# Nanobody design against a tick NTF2-related export protein

The target was an NTF2-related export protein from the tick genus Rhipicephalus, and the sequence used may represent just one domain of it.

Target sequence: MAGLRGPDARFHQQADQATKAGEDFARLFYDTLEKRRHLLGNFFLDTANLVWNGNPYCTKEAIGRFYESLPACQTDVICADAQPFRGEFVQGQTAIHVVVAGQIKFSGKRWVPYTESFVLTAQDNVWKIAVDTFRFQEPAPM

The binder was a 113-residue nanobody (VHH), numbered sequentially along its chain rather than by an antibody scheme.

Starting nanobody: QVQLVESGGGLVQPGRSLRLSCAASGYTLGRISDAWYRQAPGKQRELVASIILGEIKEYADSVKGRFTISRDNGKNTVYLQMNSLKPEDTAVYYCNVKYTDYWGQGTQVTVSS

Folding the sequences together gives this model.
């Protein structure tokens, strides 16, 4: 809202900027998932964690192998929201939390709504995933 | 406000080299994917080169082996080194942050005898 001052105004501006960054990142991520799946592991920090419908995968290598094991898919992002982490919570690192809601269709299956969240941090200016959580919002189609 | 500004275009003879630069203000290049596109008169804009996540480079078949995309984080700049230029490379070259609406205004490259 207009008229915010100090910490509140800065947070609102930072949240708007984070949401834009999260939307841009999501477009890259899902385009890669659909068309260049072999590169998806490169999006993750070496120490990243994924939880995919309750199944944990640790390390960039394991996460990459997991994604490559999934069938071909299409995605349709409906919306994304994001917030920056305040520096005191993340030791001054640049980090944002992104939440995506959308639909996904694996080959031979129906479209299923999902929610996915990312914790992104900057490594050499590049957004990398530290944490990824994915959940179907209906019983799994598989 | 995000601005992308291209420079380094010009008129050159076939076989020569040019280096294009794209400097950004209001945005940090490298975050996702930075790209060079070109558009020749009467043709659609086409992807020339991209750098994904600061390290994965992709090129159009027509420029592979001749063009190199790179970046300099300290200058917030992305480059396109264009070697062995051909008349077919004549176009306006645009800088773009892929998956966004951020575009430069373009720089003309003309390759002719």
């Amino acid at each position: 809202m207009a008229g915010l001052r100090g910490p509140d105004a800065r947070f609102h501006q930072q949240a708007d900027q984070a949401t834009k960054a999260g939307e841009d990142f999501a477009r890259l991520f899902y385009d890669t998932l659909e068309k260049r799946r072999h590169l998806l592991g490169n999006f993750f920090l070496d120490t990243a964690n994924l939880v995919w419908n309750g199944n944990p995968y640790c390390t960039k290598e394991a996460i990459g192998r997991f994604y490559e094991s999934l069938p071909a898919c299409q995605t349709d992002v409906i919306c994304a929201d994001a917030q920056p982490f305040r520096g005191e919570f993340v030791q001054g690192q640049t980090a944002i939390h992104v939440v995506v809601a959308g639909q996904i269709k694996f080959s031979g299956k129906r479209w299923v709504p999902y929610t996915e969240s990312f914790v992104l941090t900057a490594q050499d200016n590049v957004w990398k995933i530290a944490v990824d959580t994915f959940r179907f919002q209906e019983p799994a189609p598989m | 406000q995000v601005q992308l500004v291209e420079s380094g275009g010009g008129l050159v003879q076939p076989g020569r080299s040019l280096r294009l630069s794209c400097a950004a203000s209001g945005y940090t290049l490298g975050r996702i994917s930075d790209a060079w596109y070109r558009q020749a008169p009467g043709k659609q804009r086409e992807l020339v080169a991209s750098i994904i996540l600061g390290e994965i480079k992709e090129y159009a078949d027509s420029v592979k082996g001749r063009f190199t995309i790179s970046r300099d984080n300290g200058k917030n700049t992305v480059y396109l080194q264009m070697n062995s230029l051909k008349p077919e490379d004549t176009a306006v070259y645009y800088c773009n942050v892929k998956y966004t609406d951020y575009w430069g205004q373009g720089t003309q490259v003309t390759v002719s005898s």

The site on the target combined a helical surface, including Gln17, Lys20, Asp24, Phe25, Leu28 and Phe43, with a strand carrying Val126, Trp127 and Lys128. Nearby target loops supplied Arg36 and Asn125. All structures and binding outcomes here are computational estimates, and none has been measured.

Each candidate was made from, and compared with, the best design so far, called the current lead. Substitutions always refer to the nanobody.

## CDR1 and the surface around target Trp127

The first candidate was Thr28Met/Ile32Asn. Thr28 rested against target Asn125, and Ile32 against target Asp24, Phe25 and Leu28. The pair was predicted to weaken binding greatly, and the starting design remained the lead. No reliable binding geometry emerged. Placing a polar amide on a largely hydrophobic patch was a plausible cause, although the methionine may have contributed.

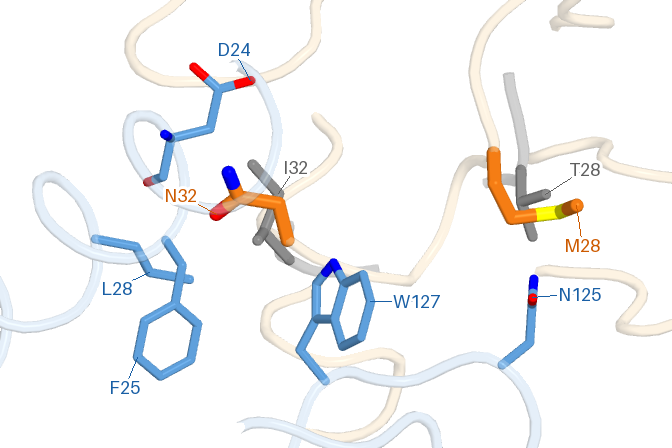
Thr28Met/Ile32Asn near target Asp24, Phe25, Leu28, Asn125 and Trp127, with old side chains in gray, new ones in orange and target residues in blue. Here and below, any dashes link polar atoms that lie close in one sampled model; the text follows the consensus of the predictions, so the two can differ.

Leu29Tyr/Gly30Pro replaced two residues that only grazed the target, both at Asn125 and the glycine also at Val126. The predicted effect was positive, and both substitutions were carried forward. The nanobody shifted, with Tyr29 lying against target Gln17, Ala18, Thr94, Ile96 and Trp127. Pro30 met target Ala122, Asn125 and Trp127, forming a backbone hydrogen bond to the tryptophan. Binder Thr28 moved to target Gln17, while binder Arg31 lost its backbone-directed hydrogen bonds. The aromatic ring probably filled unused space and the proline may have stiffened the loop, but their contributions were not separated.

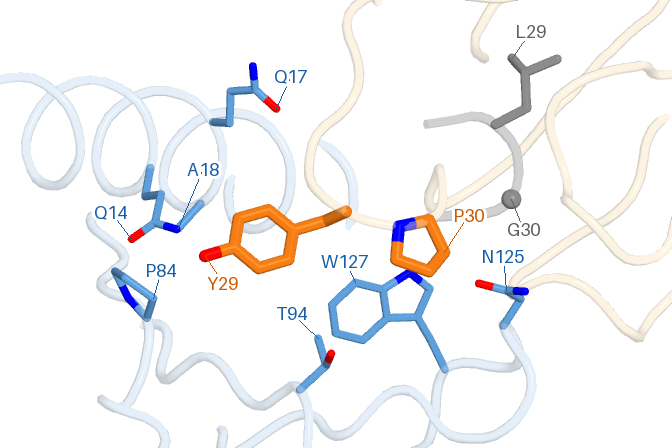
Leu29Tyr/Gly30Pro among target Gln17, Ala18, Thr94, Asn125 and Trp127, with the old binder laid onto the new pose.

Pro30Gly/Arg31His exchanged that proline, along with an arginine that now only brushed target Trp127. This candidate was predicted to bind far more weakly and was dropped. It could not be placed on the target with confidence. Glycine may have left the loop too flexible to present Tyr29, though the histidine could also have been responsible.

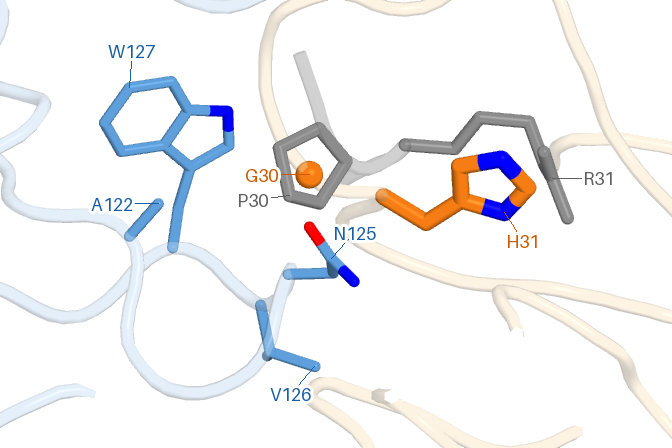
Pro30Gly/Arg31His beside target Ala122, Asn125, Val126 and Trp127.

## CDR2 and the patch around target Phe43

Leu53Met altered a CDR2 residue that sat against target Phe25, Leu28, Phe43 and Trp127 and shared a backbone hydrogen bond with the last. The substitution was expected to enhance affinity, and it joined the lead. Met53 kept those contacts and also reached target Lys128. Elsewhere, binder Tyr102 gained a hydrogen bond to target Lys20, and binder Thr28 lost one to target Gln17. A longer, more flexible hydrophobic chain probably fitted this patch better than branched leucine.

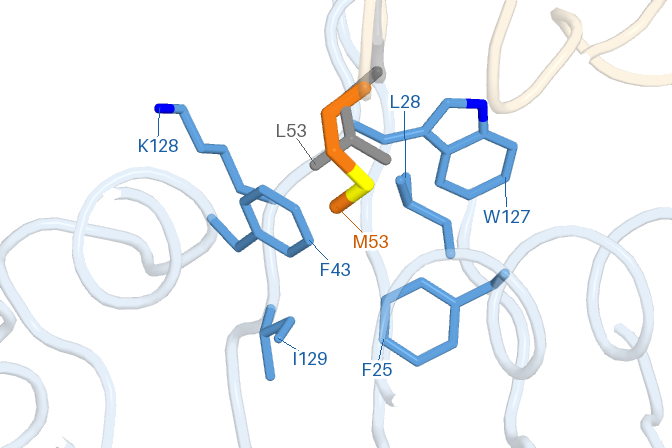
Leu53Met among target Phe25, Leu28, Phe43, Trp127 and Lys128.

Met53Leu/Lys98Gly put the leucine back at that patch and removed a CDR3 lysine lying close to the similarly charged target Arg36. The predicted effect was strongly negative, so the lead was unchanged. Leu53 lost contact with target Trp127, its backbone bonding to target Lys128 instead, and binder Thr28 left target Gln17. Gly98 made no lasting contact. Reversing the methionine probably explained part of the loss, and glycine may have loosened CDR3 enough to outweigh any relief of charge repulsion.

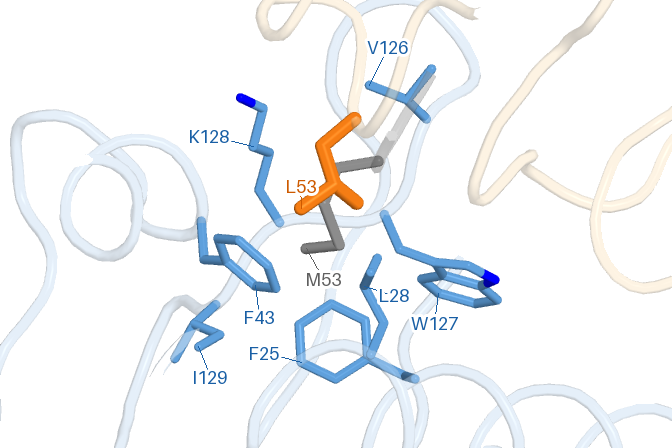
Met53Leu beside target Phe25, Leu28, Phe43, Trp127 and Lys128.

Pro30Gly/Met53Gln changed two residues that both touched target Trp127 and hydrogen-bonded to it through the backbone. The combination was predicted to be highly deleterious and was discarded. No dependable model of the complex resulted. Glutamine resembles methionine in length, but its polar tip would be expected to suit the target's phenylalanines poorly. The loss of proline was an equally possible cause.

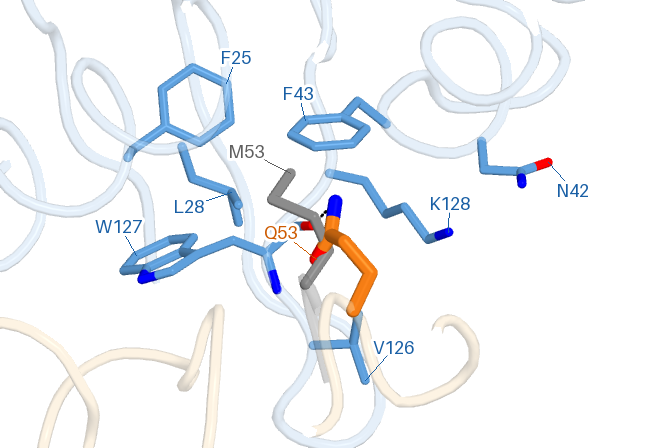
Met53Gln near target Phe25, Leu28, Phe43 and Trp127.

In Glu55Asp/Lys98Leu, the original glutamate touched target Val126 and formed a salt bridge with target Lys128, while the lysine was the one near target Arg36. This candidate was predicted to bind more tightly and became the current lead. Asp55 kept both interactions, and Leu98 had no persistent target contact. Binder Met53 no longer reached target Lys128, and the bond from binder Tyr102 to target Lys20 disappeared. Leucine may have removed the repulsion without the flexibility that glycine introduces.

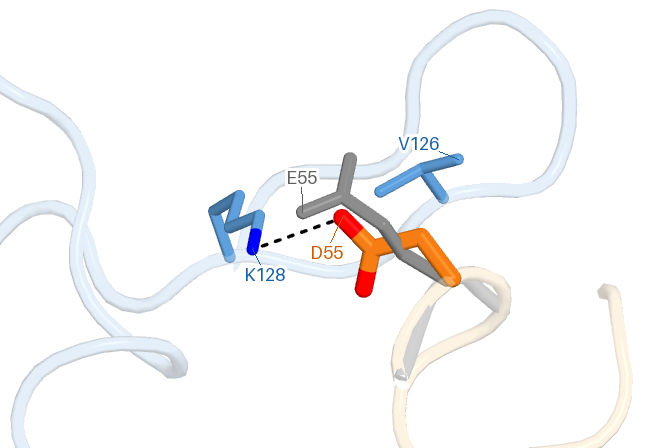
Glu55Asp next to target Val126 and Lys128.

Ile56Val shortened a side chain that leaned on target Asn42 and Phe43. It was expected to reduce affinity, and isoleucine was retained. Val56 touched target Leu39 instead of those residues, suggesting that the extra carbon of isoleucine was needed to reach the phenylalanine.

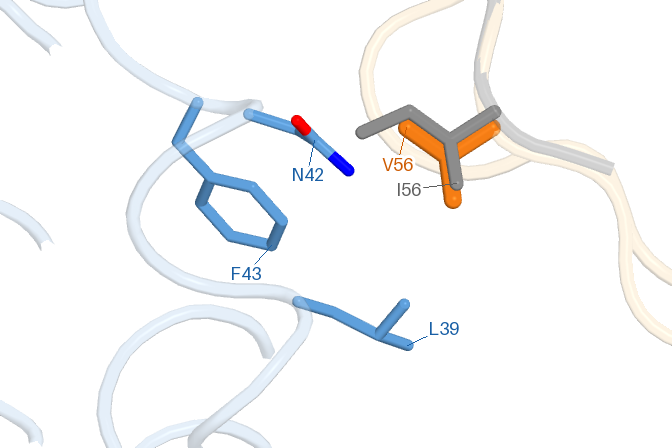
Ile56Val near target Leu39, Asn42 and Phe43.

## The helix face around target Leu28 and the neighboring strand

Gly54Arg/Tyr99Glu involved CDR2 and CDR3. Gly54 lay at the fringe of target Asn125 and Val126. Tyr99 covered target Arg27, Leu28 and Asp31 and hydrogen-bonded to target Asp31 and Arg36. The substitutions were predicted to weaken binding sharply, and neither was kept. Arg54 touched target Val126 and bonded to the backbone of target Asp124, but Glu99 only skimmed target Asp24. The binder also lost contacts with target Gln17 and Lys20. Trading an aromatic ring for a negative charge near the target's aspartates was probably costly, although arginine's bulk may also have mattered.

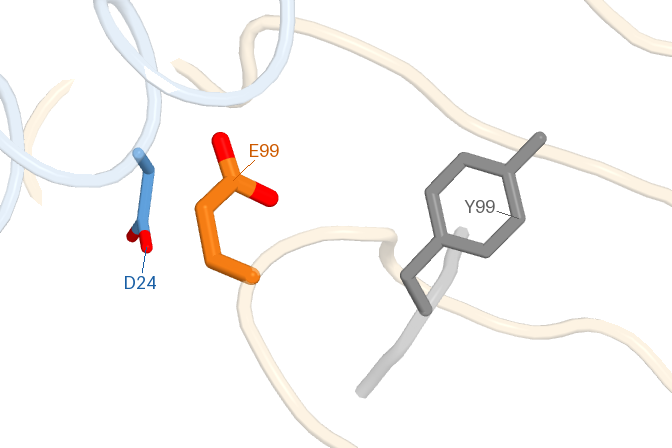
Tyr99Glu near target Asp24, with the old binder laid onto the new pose.

Pro30Met/Ile32Met replaced the proline at target Asn125 and Trp127, and the isoleucine now nestled among target Ala21, Asp24, Phe25, Leu28 and Trp127. A large drop in affinity was predicted, and the lead stayed as it was. Met30 touched target Ala21 and Trp127 but lacked the backbone hydrogen bond, while Met32 lost target Asp24 and Leu28. Binder Gly26 and Thr28 also lost their backbone bonds to target Gln17. Hydrophobicity alone seemed insufficient here, perhaps because compact side chains held CDR1 in shape.

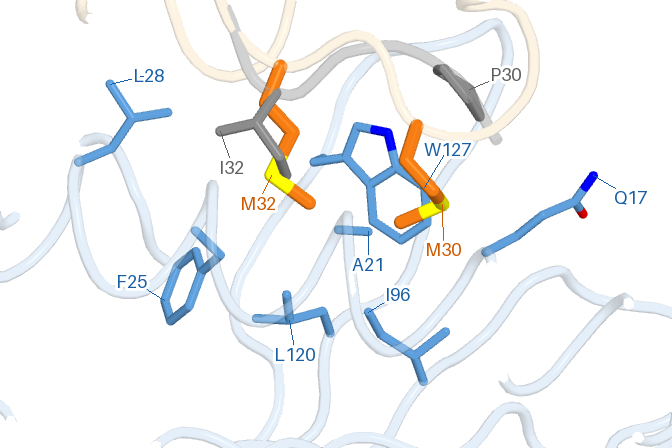
Ile32Met/Pro30Met among target Gln17, Ala21, Phe25, Leu28 and Trp127.

Ile32Met/Gly54Gln changed the same isoleucine together with the glycine bordering target Asn125 and Val126. The candidate was predicted to bind much more weakly and was set aside. Met32 gave up target Ala21 and Asp24 and reached toward target Val126, which Gln54 also touched. Binder Met53 lost target Leu28. Either substitution could have displaced the loops, since methionine differs from isoleucine in shape and glycine permits turns that other residues resist.

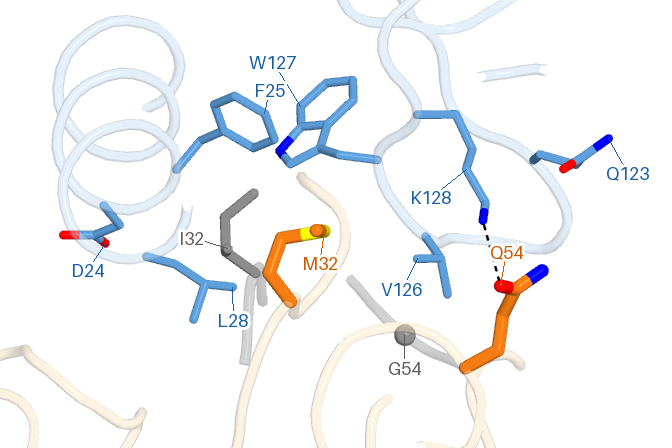
Ile32Met/Gly54Gln near target Asp24, Phe25, Leu28, Val126 and Trp127.

Ser33Thr/Ile52Leu modified a serine with no stable target contact and an isoleucine touching target Leu28 and Phe43. The pair was predicted to be beneficial and entered the lead. Thr33 now reached target Leu28, while Leu52 kept that contact but lost target Phe43. Threonine's added methyl group may have improved packing around the target leucine, though neither substitution was tried alone.

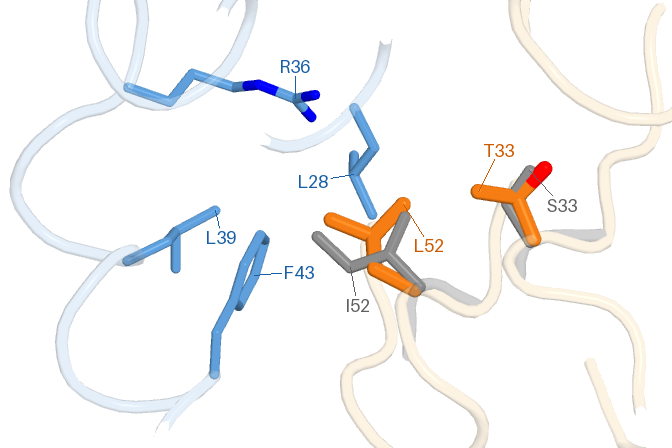
Ile52Leu/Ser33Thr near target Leu28, Arg36, Leu39 and Phe43.

## Polar contacts at the rim

Asp55Glu lengthened the acidic residue that touched target Val126 and paired with target Lys128. It was predicted to be essentially neutral, so aspartate stayed. Glutamate made the same contacts, suggesting that the flexible lysine accommodated either length. This also pointed to Lys98Leu as the likely source of the earlier predicted gain from Glu55Asp/Lys98Leu.

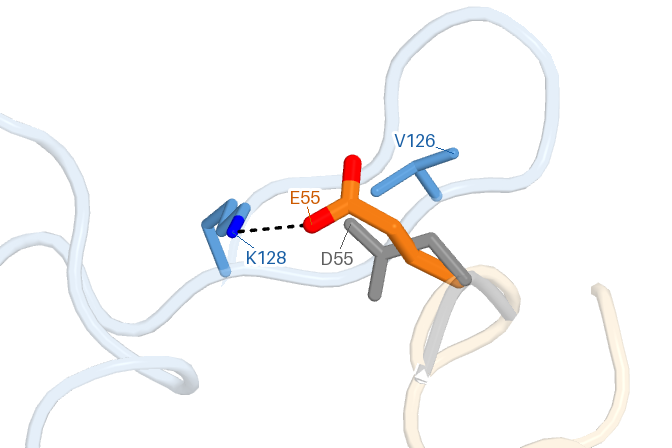
Asp55Glu beside target Val126 and Lys128.

Thr28Asn/Glu58Tyr altered opposite edges of the interface. Thr28 lay against target Gln17 and bonded to it through both backbone and side chain, and Glu58 formed a salt bridge with target Arg36. The predicted effect was markedly negative, and the candidate was rejected. Asn28 kept only the backbone bond, and Tyr58 found no steady partner. Binder Asp55 also lost its salt bridge, and binder Met53 its backbone bond to target Trp127. Removing polar anchors at both edges may have unseated CDR2.

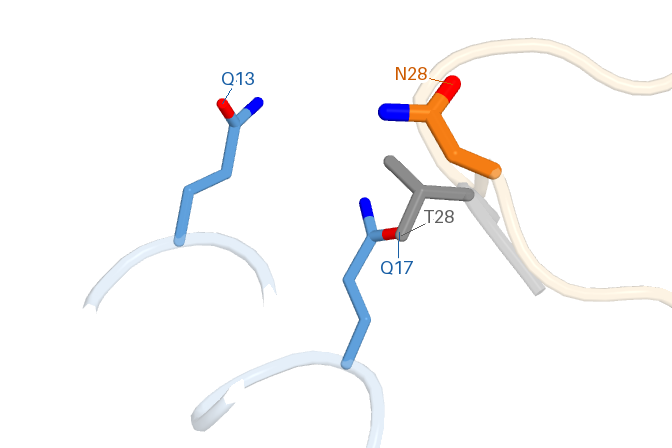
Thr28Asn near target Gln13 and Gln17.

Thr33Ile/Tyr99Trp enlarged the threonine on target Leu28 and the tyrosine that bonded to target Asp31 and Arg36. It was expected to reduce affinity, and the current lead was kept. Ile33 still touched target Leu28. Trp99 covered the same helical residues as tyrosine and gained a backbone bond to target Arg27, but lost the bonds to target Asp31 and Arg36. The missing hydroxyl was a likely factor, as was crowding, since binder Ile32 lost target Leu28.

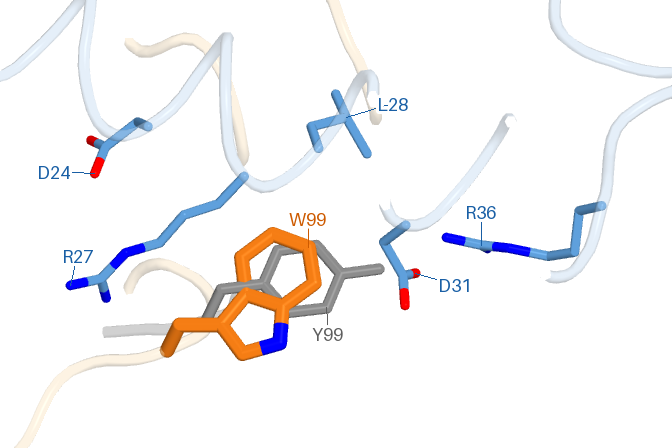
Tyr99Trp among target Asp24, Arg27, Leu28, Asp31 and Arg36.

## The resulting complex

The best design overall carried Leu29Tyr/Gly30Pro/Ser33Thr/Ile52Leu/Leu53Met/Glu55Asp/Lys98Leu. It was predicted to bind far more tightly than the starting nanobody, and its interface was modelled with confidence.

Final nanobody: QVQLVESGGGLVQPGRSLRLSCAASGYTYPRITDAWYRQAPGKQRELVASILMGDIKEYADSVKGRFTISRDNGKNTVYLQMNSLKPEDTAVYYCNVLYTDYWGQGTQVTVSS

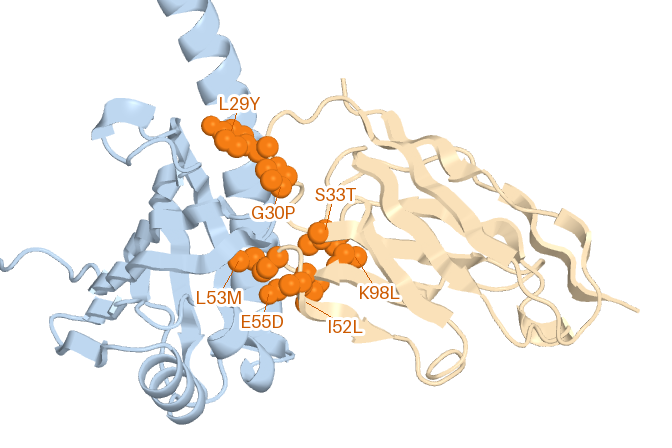
The whole final complex, with the target in pale blue, the binder in pale orange and side chains that differ from the start as orange spheres.

## What this target wants from a binder

The predictions favored a closely fitted hydrophobic center over target Phe25, Leu28, Phe43 and Trp127. On the binder, that meant aromatic Tyr29 beside rigid Pro30, branched Ile32, flexible Met53 and the full reach of Ile56, with Thr33 and Leu52 flanking target Leu28.

At the rim, they favored binder Thr28 at target Gln17, either acidic residue at binder position 55 for target Lys128, and binder Glu58 at target Arg36. Binder Tyr99 supplied both a ring for the helix and a hydroxyl for hydrogen bonding. Near target Arg36, leucine appeared preferable to lysine at binder position 98.

The predictions argued against shortening binder Ile56. They also disfavored candidates with polar residues at binder positions 32 or 53, methionine at 32, glycine at 98, or replacements for Pro30, Gly54 or Tyr99, although those came in pairs and their individual costs remained uncertain.